# Side-chain changes in a minibinder against a Marinitoga BFN domain-containing protein

The target is a BFN domain-containing protein from Marinitoga, and the sequence used here may represent a single domain of it.

Target sequence: MFKKVDVITMGLDKVSNSPVIFLRIENTNIGIPIWIGACEATYLALSINEQKTPRPLTHDLFLKFLENEGYTVERVEIINMEKDIYYANIVFEKDGDELIYDSRPSDAIIMAVKTRVPIYIKDSIIIENGIDISFIPIGERDDEETDEEREKRKEFKEFIENFDIDMIKKHFFDEGKKEDGD

The site spans strands, helices and loops, and offers a mixture of aliphatic, aromatic, polar and charged side chains. The binder is a 66-residue miniprotein with three helices.

Starting binder sequence: SNSISYMTELFALMGLTMIAGDQGDQEKAEEYIREIGKVLLENADSEEEAQEIFEYFMKQLLDYFQ

Predicted starting complex, target first:
């Protein structure tokens, strides 16, 4: 049996320094955490925010090809977990026939977000891996702040406001070469 | 109404920074980096957390552009 996901949000696991996505089970406070790479997190976040990119990303190109060939994405399913690895299917449809392809969870979720189709998770995964995600903040701050904390916040704000791009310029400015990948 | 984690916004801003940098648009890249800092100042639980997360994103950007 499968359960539908109704919210996708992201966090950062400070221990592993890895991005994590949380898939909230519909009408519950239960979420499934999935650790992904920084590149996949970036692509997913761009897709969630519906950001236009100057060049098509790989998923955009793949979707365009599928549409031209008469395929549509129907749904995504998170079907199994073995030794902390999640397995996913992307379910395509053409002329009433289903086509089921194995996929990394990150790619499947990106495809589902871009095409606005449902994401389902198998009940066995929820039972074994579901966590209470009501602790995920809604943007409220802790209102109790010490004088030391207030001073540190002021210092960090000054750092951000005075951020010098010299470090970034030196890395973007890879001088010693005339041309590169323009 | 649903709430969206500010971490999703930060990863999107990092993506926009990478795109701007690949296009040679350093002014836009700087603006996105400053927005990362602003989002952190508004949302993180503490200055120490905000600094740690900011350094995480700066490291990812430096690695991307090396």
């Amino acid at each position: 049996m499968f359960k539908k996901v109704d919210v996708i949000t992201m966090g950062l696991d400070k221990v592993s320094n890895s991005p994590v996505i949380f898939l909230r089970i519909e009408n519950t406070n239960i979420g499934i955490p999935i650790w992904i790479g920084a590149c996949e997190a970036t692509y997913l976040a761009l897709s969630i925010n519906e950001q236009k990119t100057p060049r098509p990303l790989t998923h955009d190109l793949f979707l365009k090809f599928l549409e031209n060939e008469g395929y549509t994405v129907e749904r995504v399913e998170i079907i199994n977990m073995e030794k902390d690895i999640y397995y996913a299917n992307i379910v395509f449809e053409k002329d009433g026939d289903e086509l089921i392809y194995d996929s990394r969870p990150s790619d499947a979720i990106i495809m589902a977000v871009k095409t606005r189709v449902p994401i389902y998770i198998k009940d066995s995964i929820i039972i074994e891996n579901g966590i209470d995600i009501s602790f995920i903040p809604i943007g409220e701050r802790d209102d109790e702040e010490t004088d030391e904390e207030r001073e540190k916040r002021k210092e960090f704000k000054e750092f951000i406001e005075n951020f010098d791009i010299d470090m970034i310029k030196k890395h973007f400015f890879d001088e010693g070469k005339k041309e590169d990948g323009d | 109404s649903n709430s969206i984690s500010y971490m999703t916004e930060l990863f999107a801003l990092m993506g926009l920074t990478m795109i701007a940098g690949d296009q040679g648009d350093q002014e836009k890249a700087e603006e996105y980096i400053r927005e990362i800092g602003k989002v952190l100042l508004e949302n993180a639980d503490s200055e120490e957390e905000a600094q740690e997360i900011f350094e995480y994103f700066m490291k990812q950007l430096l690695d991307y552009f090396q």

All structures, and the direction of every shift in binding, are computational predictions that no measurement has confirmed. Each trial alters the best design so far, called the parent, and is compared with it.

## Binder helices 2 and 3

Trial 1 puts glutamine in place of Phe54, in helix 3, and predicted affinity is essentially unchanged. The starting design cannot be placed reliably on the target, and Gln54 finds no consistent partner in the variant, so the contacts say little about trading an aromatic ring for a polar amide. Phe54 is retained.

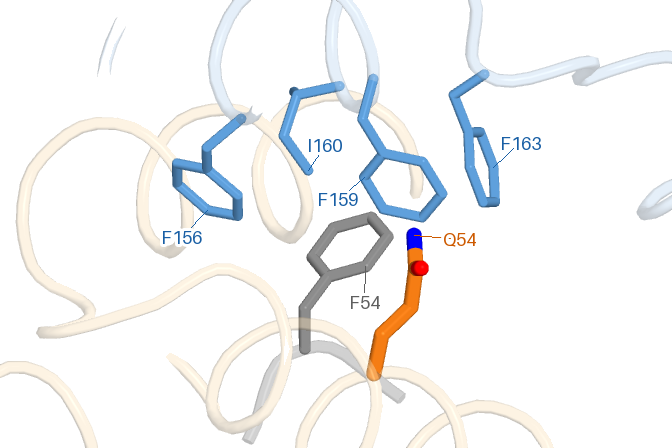
Glutamine in place of binder Phe54, with the old side chain in gray, the new one in orange, and target Phe156, Phe159, Ile160 and Phe163 in blue. Here and below, any dashes link polar atoms that lie close in one sampled model; the text follows the consensus of the predictions, so the two can differ.

With tryptophan in place of Arg34, in helix 2, trial 2 scores about level with the parent. Exchanging a positive charge for a large aromatic ring leaves the binding mode unresolved, and the change is dropped.

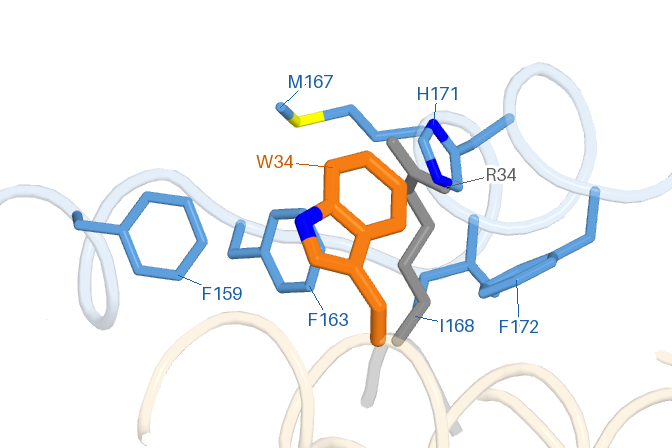
Tryptophan in place of binder Arg34, shown with target Phe159, Phe163, Ile168 and Phe172.

Trial 3 tests leucine in place of Gln26, also in helix 2, and predicted affinity holds steady. The added hydrophobic surface does not settle the binder into a defined position, and Gln26 stays.

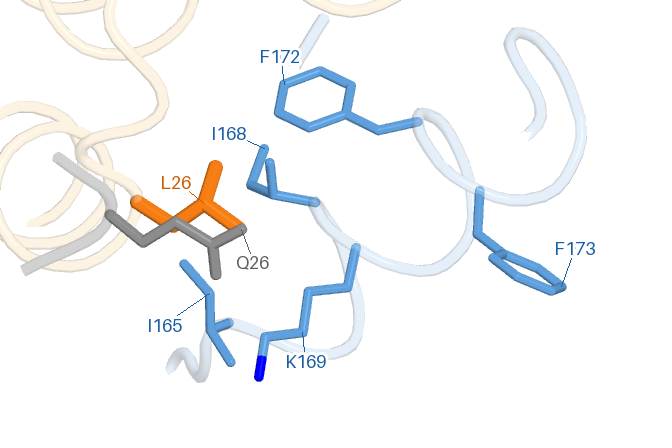
Leucine in place of binder Gln26, shown with target Ile165, Ile168, Lys169 and Phe172.

In trial 4, valine in place of Gly37 is predicted to weaken binding. A β-branched side chain could crowd this part of helix 2, but neither design has a dependable placement against which to check that idea. The starting design remains the parent.

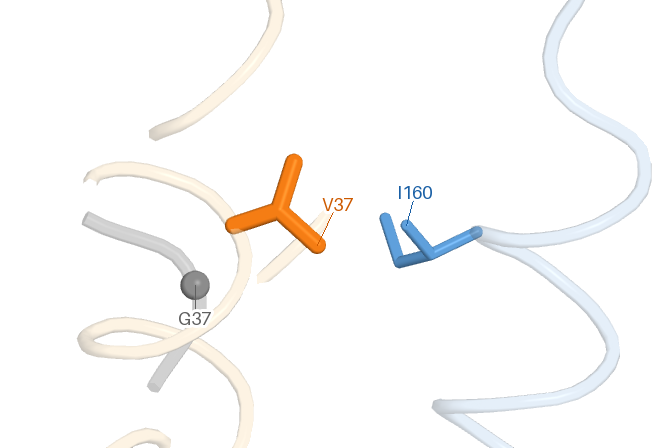
Valine in place of binder Gly37, shown with target Ile160.

## The connecting loop and the start of helix 3

Trial 5 introduces phenylalanine in place of Asp45, in the loop between helices 2 and 3, and predicted affinity rises. The binder now takes up a defined position, with Phe45 grazing target Ile138, Gly139 and Arg141. Such light contacts hardly explain the gain, and loss of the negative charge or an altered loop conformation may contribute. This variant becomes the parent.

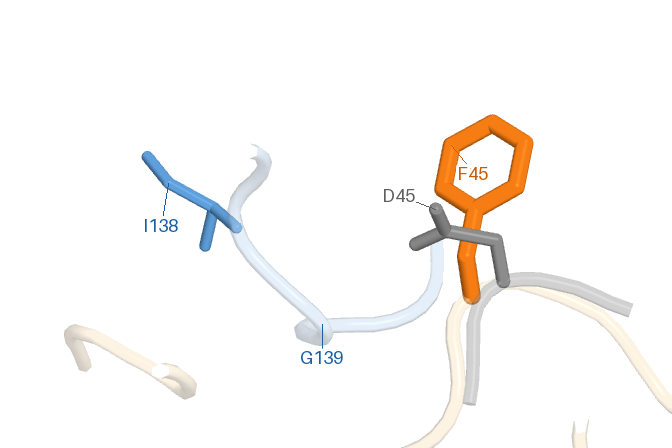
Phenylalanine in place of binder Asp45, shown with target Ile138 and Gly139.

Trial 6, with tryptophan in place of Glu49 in helix 3, scores below the parent. The glutamate only brushes target Lys14, whereas the indole rests against it. The closer packing may fail to make up for losing a negative charge near that lysine, and Glu49 is kept.

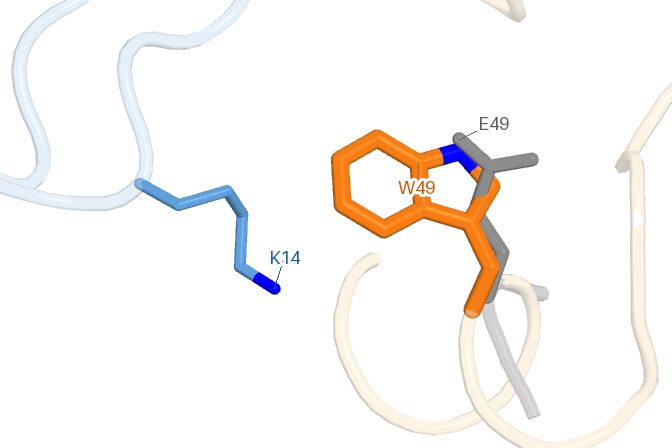
Tryptophan in place of binder Glu49, shown with target Lys14.

## The binder's N-terminal region and helix 1

Trial 7 combines glutamate in place of Ile4, in the N-terminal loop, with valine in place of Ile33, in helix 2, and predicted affinity stays about the same. Binder Ile4 makes marginal contact with target Ile8, while Glu4 forms a hydrogen bond through its backbone to target Thr9. Val33 lies against target Phe163, as Ile33 does.

Elsewhere, binder Glu55 gains a hydrogen bond to target His171, and binder Met58 and Lys59 meet target Phe163 and Phe172, respectively. These additions bring no clear advantage, and neither change is carried forward.

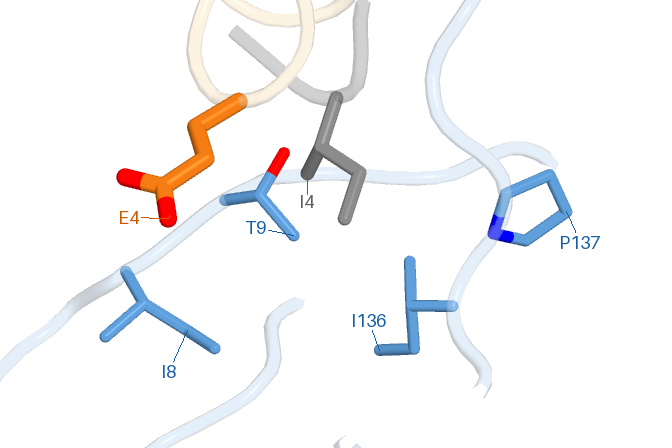
Glutamate in place of binder Ile4, shown with target Ile8, Thr9, Ile136 and Pro137.

Trial 8 puts leucine in place of Met7, in helix 1, and predicted affinity falls. The methionine lies across Met10 and Gly11 of a target strand, but with leucine the binder's placement becomes uncertain. Hydrophobicity alone therefore seems insufficient, and a flexible, unbranched chain may fit better over the shallow surface at the glycine. Met7 stays.

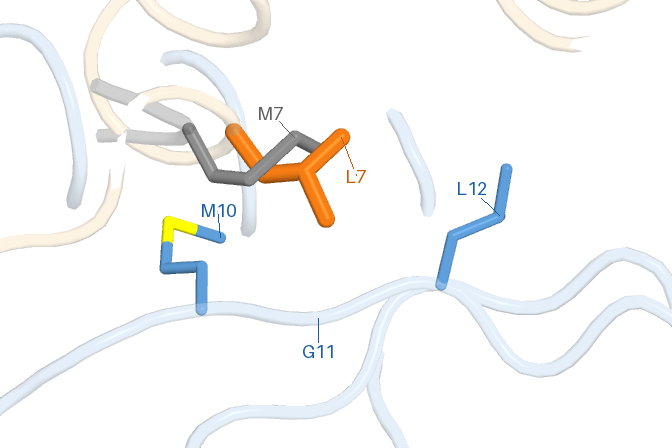
Leucine in place of binder Met7, shown with target Met10, Gly11 and Leu12.

In trial 9, aspartate in place of Ala12, in helix 1, is predicted to strengthen binding greatly. The alanine contacts Ala45 and Leu46 on a target helix. The aspartate keeps the contact with target Ala45 and reaches target Asn49 and Gln51, forming hydrogen bonds to both. Binder Phe11 also comes to rest on target Thr42, while binder Thr8 loses its contact with target Ile48.

Amide side chains are good hydrogen-bond donors for a carboxylate, so this polar pairing plausibly accounts for much of the gain. The parent now carries Asp12 and Phe45.

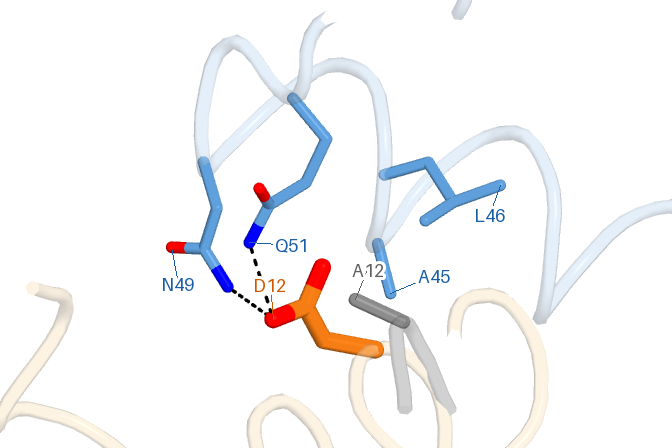
Aspartate in place of binder Ala12, shown with target Ala45, Leu46, Asn49 and Gln51.

With glutamate in place of Met7 in trial 10, predicted affinity decreases sharply. In this parent the methionine covers target Met10, Gly11 and Leu12, whereas the variant has no reliable binding mode. Burying a charge on this nonpolar stretch is probably costly. Taken with the leucine result, this suggests that both shape and nonpolar character matter, and Met7 is again retained.

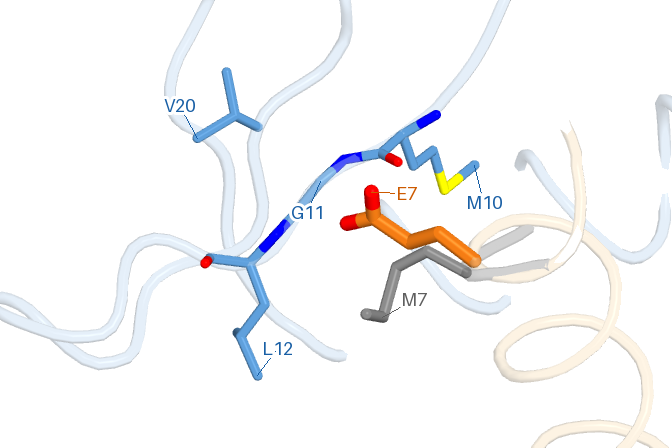
Glutamate in place of binder Met7, with the variant superimposed on the parent's pose beside target Met10, Gly11, Leu12 and Val20.

## Contacts along binder helices 1 and 3

Trial 11 tests leucine in place of Glu47, in helix 3, and scores about even with the parent. The glutamate rests on target Phe156 but sits close to the negative charge of target Glu155. Leucine removes that pairing and contacts target Lys152, Arg153 and Phe156. The exchange looks chemically favorable, so the contacts do not explain the neutral result. It is not adopted.

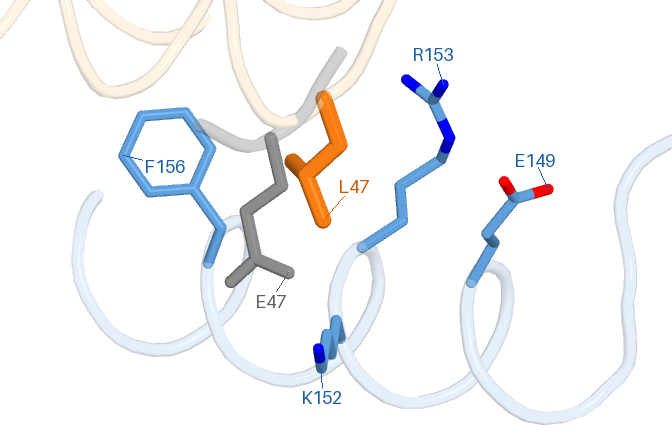
Leucine in place of binder Glu47, shown with target Glu149, Lys152, Arg153 and Phe156.

Trial 12 puts glycine in place of Asp12, and predicted affinity falls steeply. The hydrogen bonds to target Asn49 and Gln51 disappear, and Gly12 only skims target Ala45, Leu46 and Asn49. The binder shifts: its Thr8 regains target Ile48, but its Met7, Phe11 and Glu47 lose target Leu12, Thr42 and Phe156, respectively.

Neither glycine nor alanine can form side-chain hydrogen bonds, which supports an anchoring role for the aspartate. Glycine may also destabilize helix 1. Asp12 is kept.

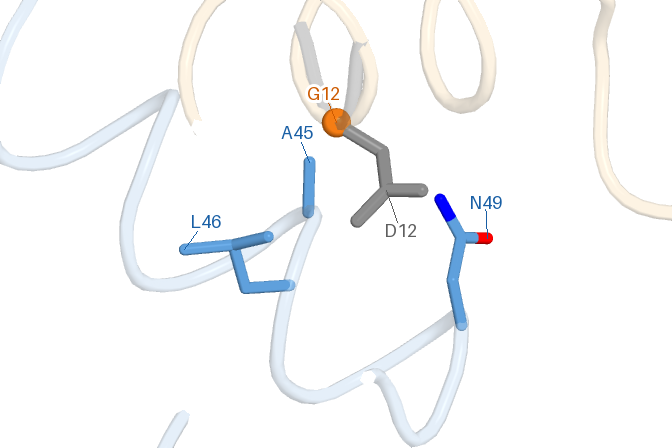
Glycine in place of binder Asp12, with the parent superimposed on the variant's pose beside target Ala45, Leu46 and Asn49.

In trial 13, tyrosine in place of Ile19, in helix 1, scores far below the parent. Both side chains sit against target Thr53 and Pro54, and the tyrosine adds a hydrogen bond to the backbone of target Arg55. However, binder Gln23 loses target Pro54, and binder Glu47 loses target Phe156. The larger ring may disturb the wider fit by more than its hydrogen bond repays, and Ile19 stays.

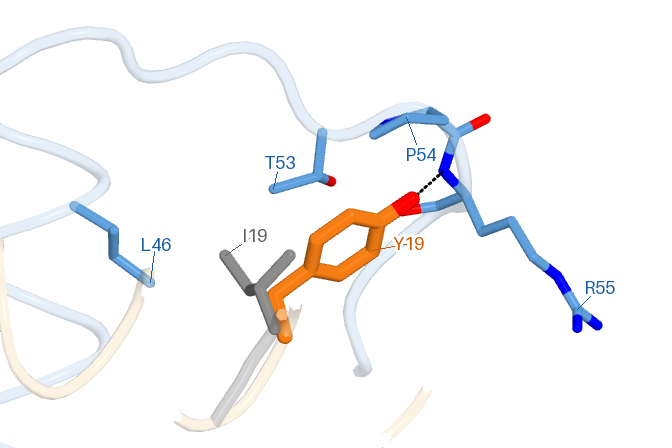
Tyrosine in place of binder Ile19, shown with target Leu46, Thr53, Pro54 and Arg55.

Trial 14 pairs glutamine in place of Met14, in helix 1, with phenylalanine in place of Ala50, in helix 3, and predicted affinity decreases. Met14 has only glancing contact with target Ala38 and Thr42, while Gln14 forms a hydrogen bond to that threonine. Phe50 keeps the alanine's contact with target Phe156 and adds target Arg153, but binder Glu47 no longer meets target Phe156. Crowding by the new ring is possible, as is a cost for burying the glutamine. The two changes cannot be separated here, and both are dropped.

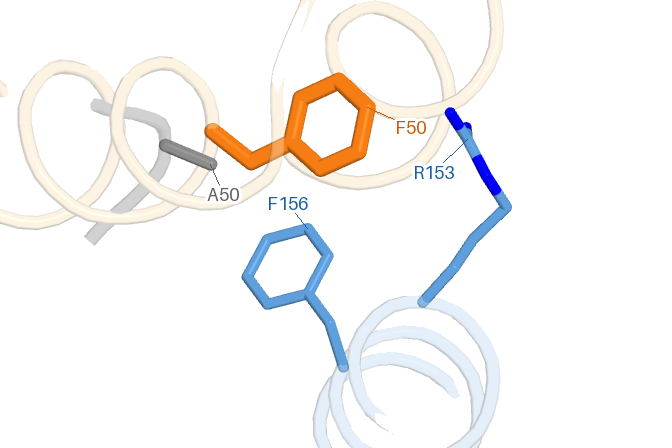
Phenylalanine in place of binder Ala50, shown with target Arg153 and Phe156.

Trial 15 pairs asparagine in place of Ser5, in the N-terminal loop, with alanine in place of Glu47, and predicted affinity increases. Ser5 scarcely reaches target Thr9, whereas Asn5 lies against it and forms a hydrogen bond. Ala47 gives up the contact with target Phe156, removes the charge near target Glu155, meets target Lys152 and Arg153, and hydrogen-bonds through its backbone to target Glu149. In addition, binder Glu30 contacts target Asp164, the backbone of binder Phe45 hydrogen-bonds to target Arg153, and binder Glu55 does so to target His171.

Neither change can be credited alone. Relief of charge repulsion may not be the whole explanation, since leucine at position 47 offers the same relief without a gain. Both changes pass into the parent.

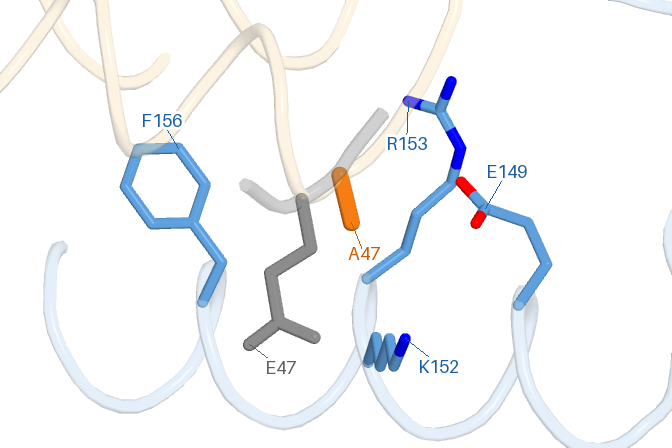
Alanine in place of binder Glu47, shown with target Glu149, Lys152, Arg153 and Phe156.

With isoleucine in place of Thr8, in helix 1, trial 16 leaves predicted affinity about where it was. The threonine contacts target Ala45, and the isoleucine extends this to target Thr9, Met10 and Ile48. The hydrogen bond between binder Glu55 and target His171 is lost, which may offset the broader packing. Thr8 is retained.

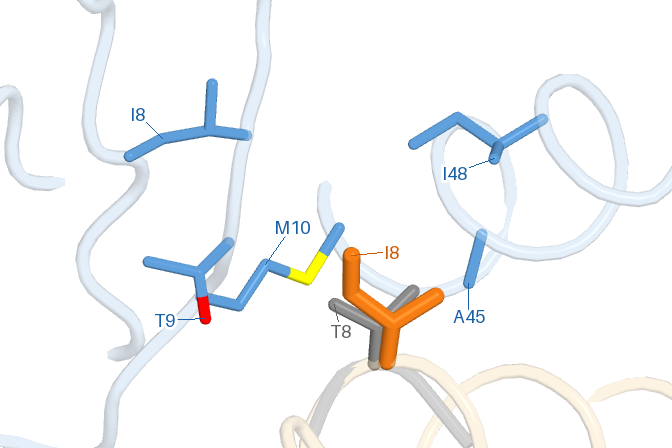
Isoleucine in place of binder Thr8, shown with target Ile8, Thr9, Met10, Ala45 and Ile48.

## The interface as a whole

The best design is the one from trial 15, which differs from the start at Asn5, Asp12, Phe45 and Ala47. It scores far above the starting design, and its interface is predicted with confidence.

Final binder sequence: SNSINYMTELFDLMGLTMIAGDQGDQEKAEEYIREIGKVLLENAFSAEEAQEIFEYFMKQLLDYFQ

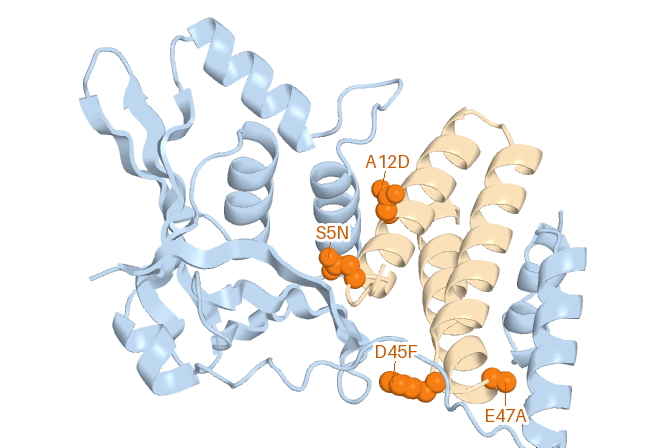
The final complex, with the target in pale blue, the binder in pale orange and the side chains that differ from the start as orange spheres.

The clearest predicted preferences lie on binder helix 1. The predictions favor aspartate at position 12, paired with target Asn49 and Gln51, and a flexible, nonpolar methionine at position 7, over target Met10, Gly11 and Leu12. At position 19 they favor isoleucine over the bulkier tyrosine against target Thr53 and Pro54.

Helices 2 and 3 cover a hydrophobic surface in the model. Binder Ile33, Leu41, Ala50, Phe54, Met58 and Leu62 lie against a patch that includes target Phe156, Phe163, Ile168 and Phe172, although the trials do not establish their individual contributions. The predictions also favor phenylalanine over aspartate at binder position 45, glutamate over tryptophan at position 49, and Asn5 with Ala47 as a pair.

They disfavor leucine or a negative charge at binder position 7, loss of the carboxylate at position 12, valine at position 37, and Gln14 combined with Phe50. Extra packing or a new hydrogen bond does not by itself raise predicted affinity, particularly when contacts elsewhere in the interface are lost.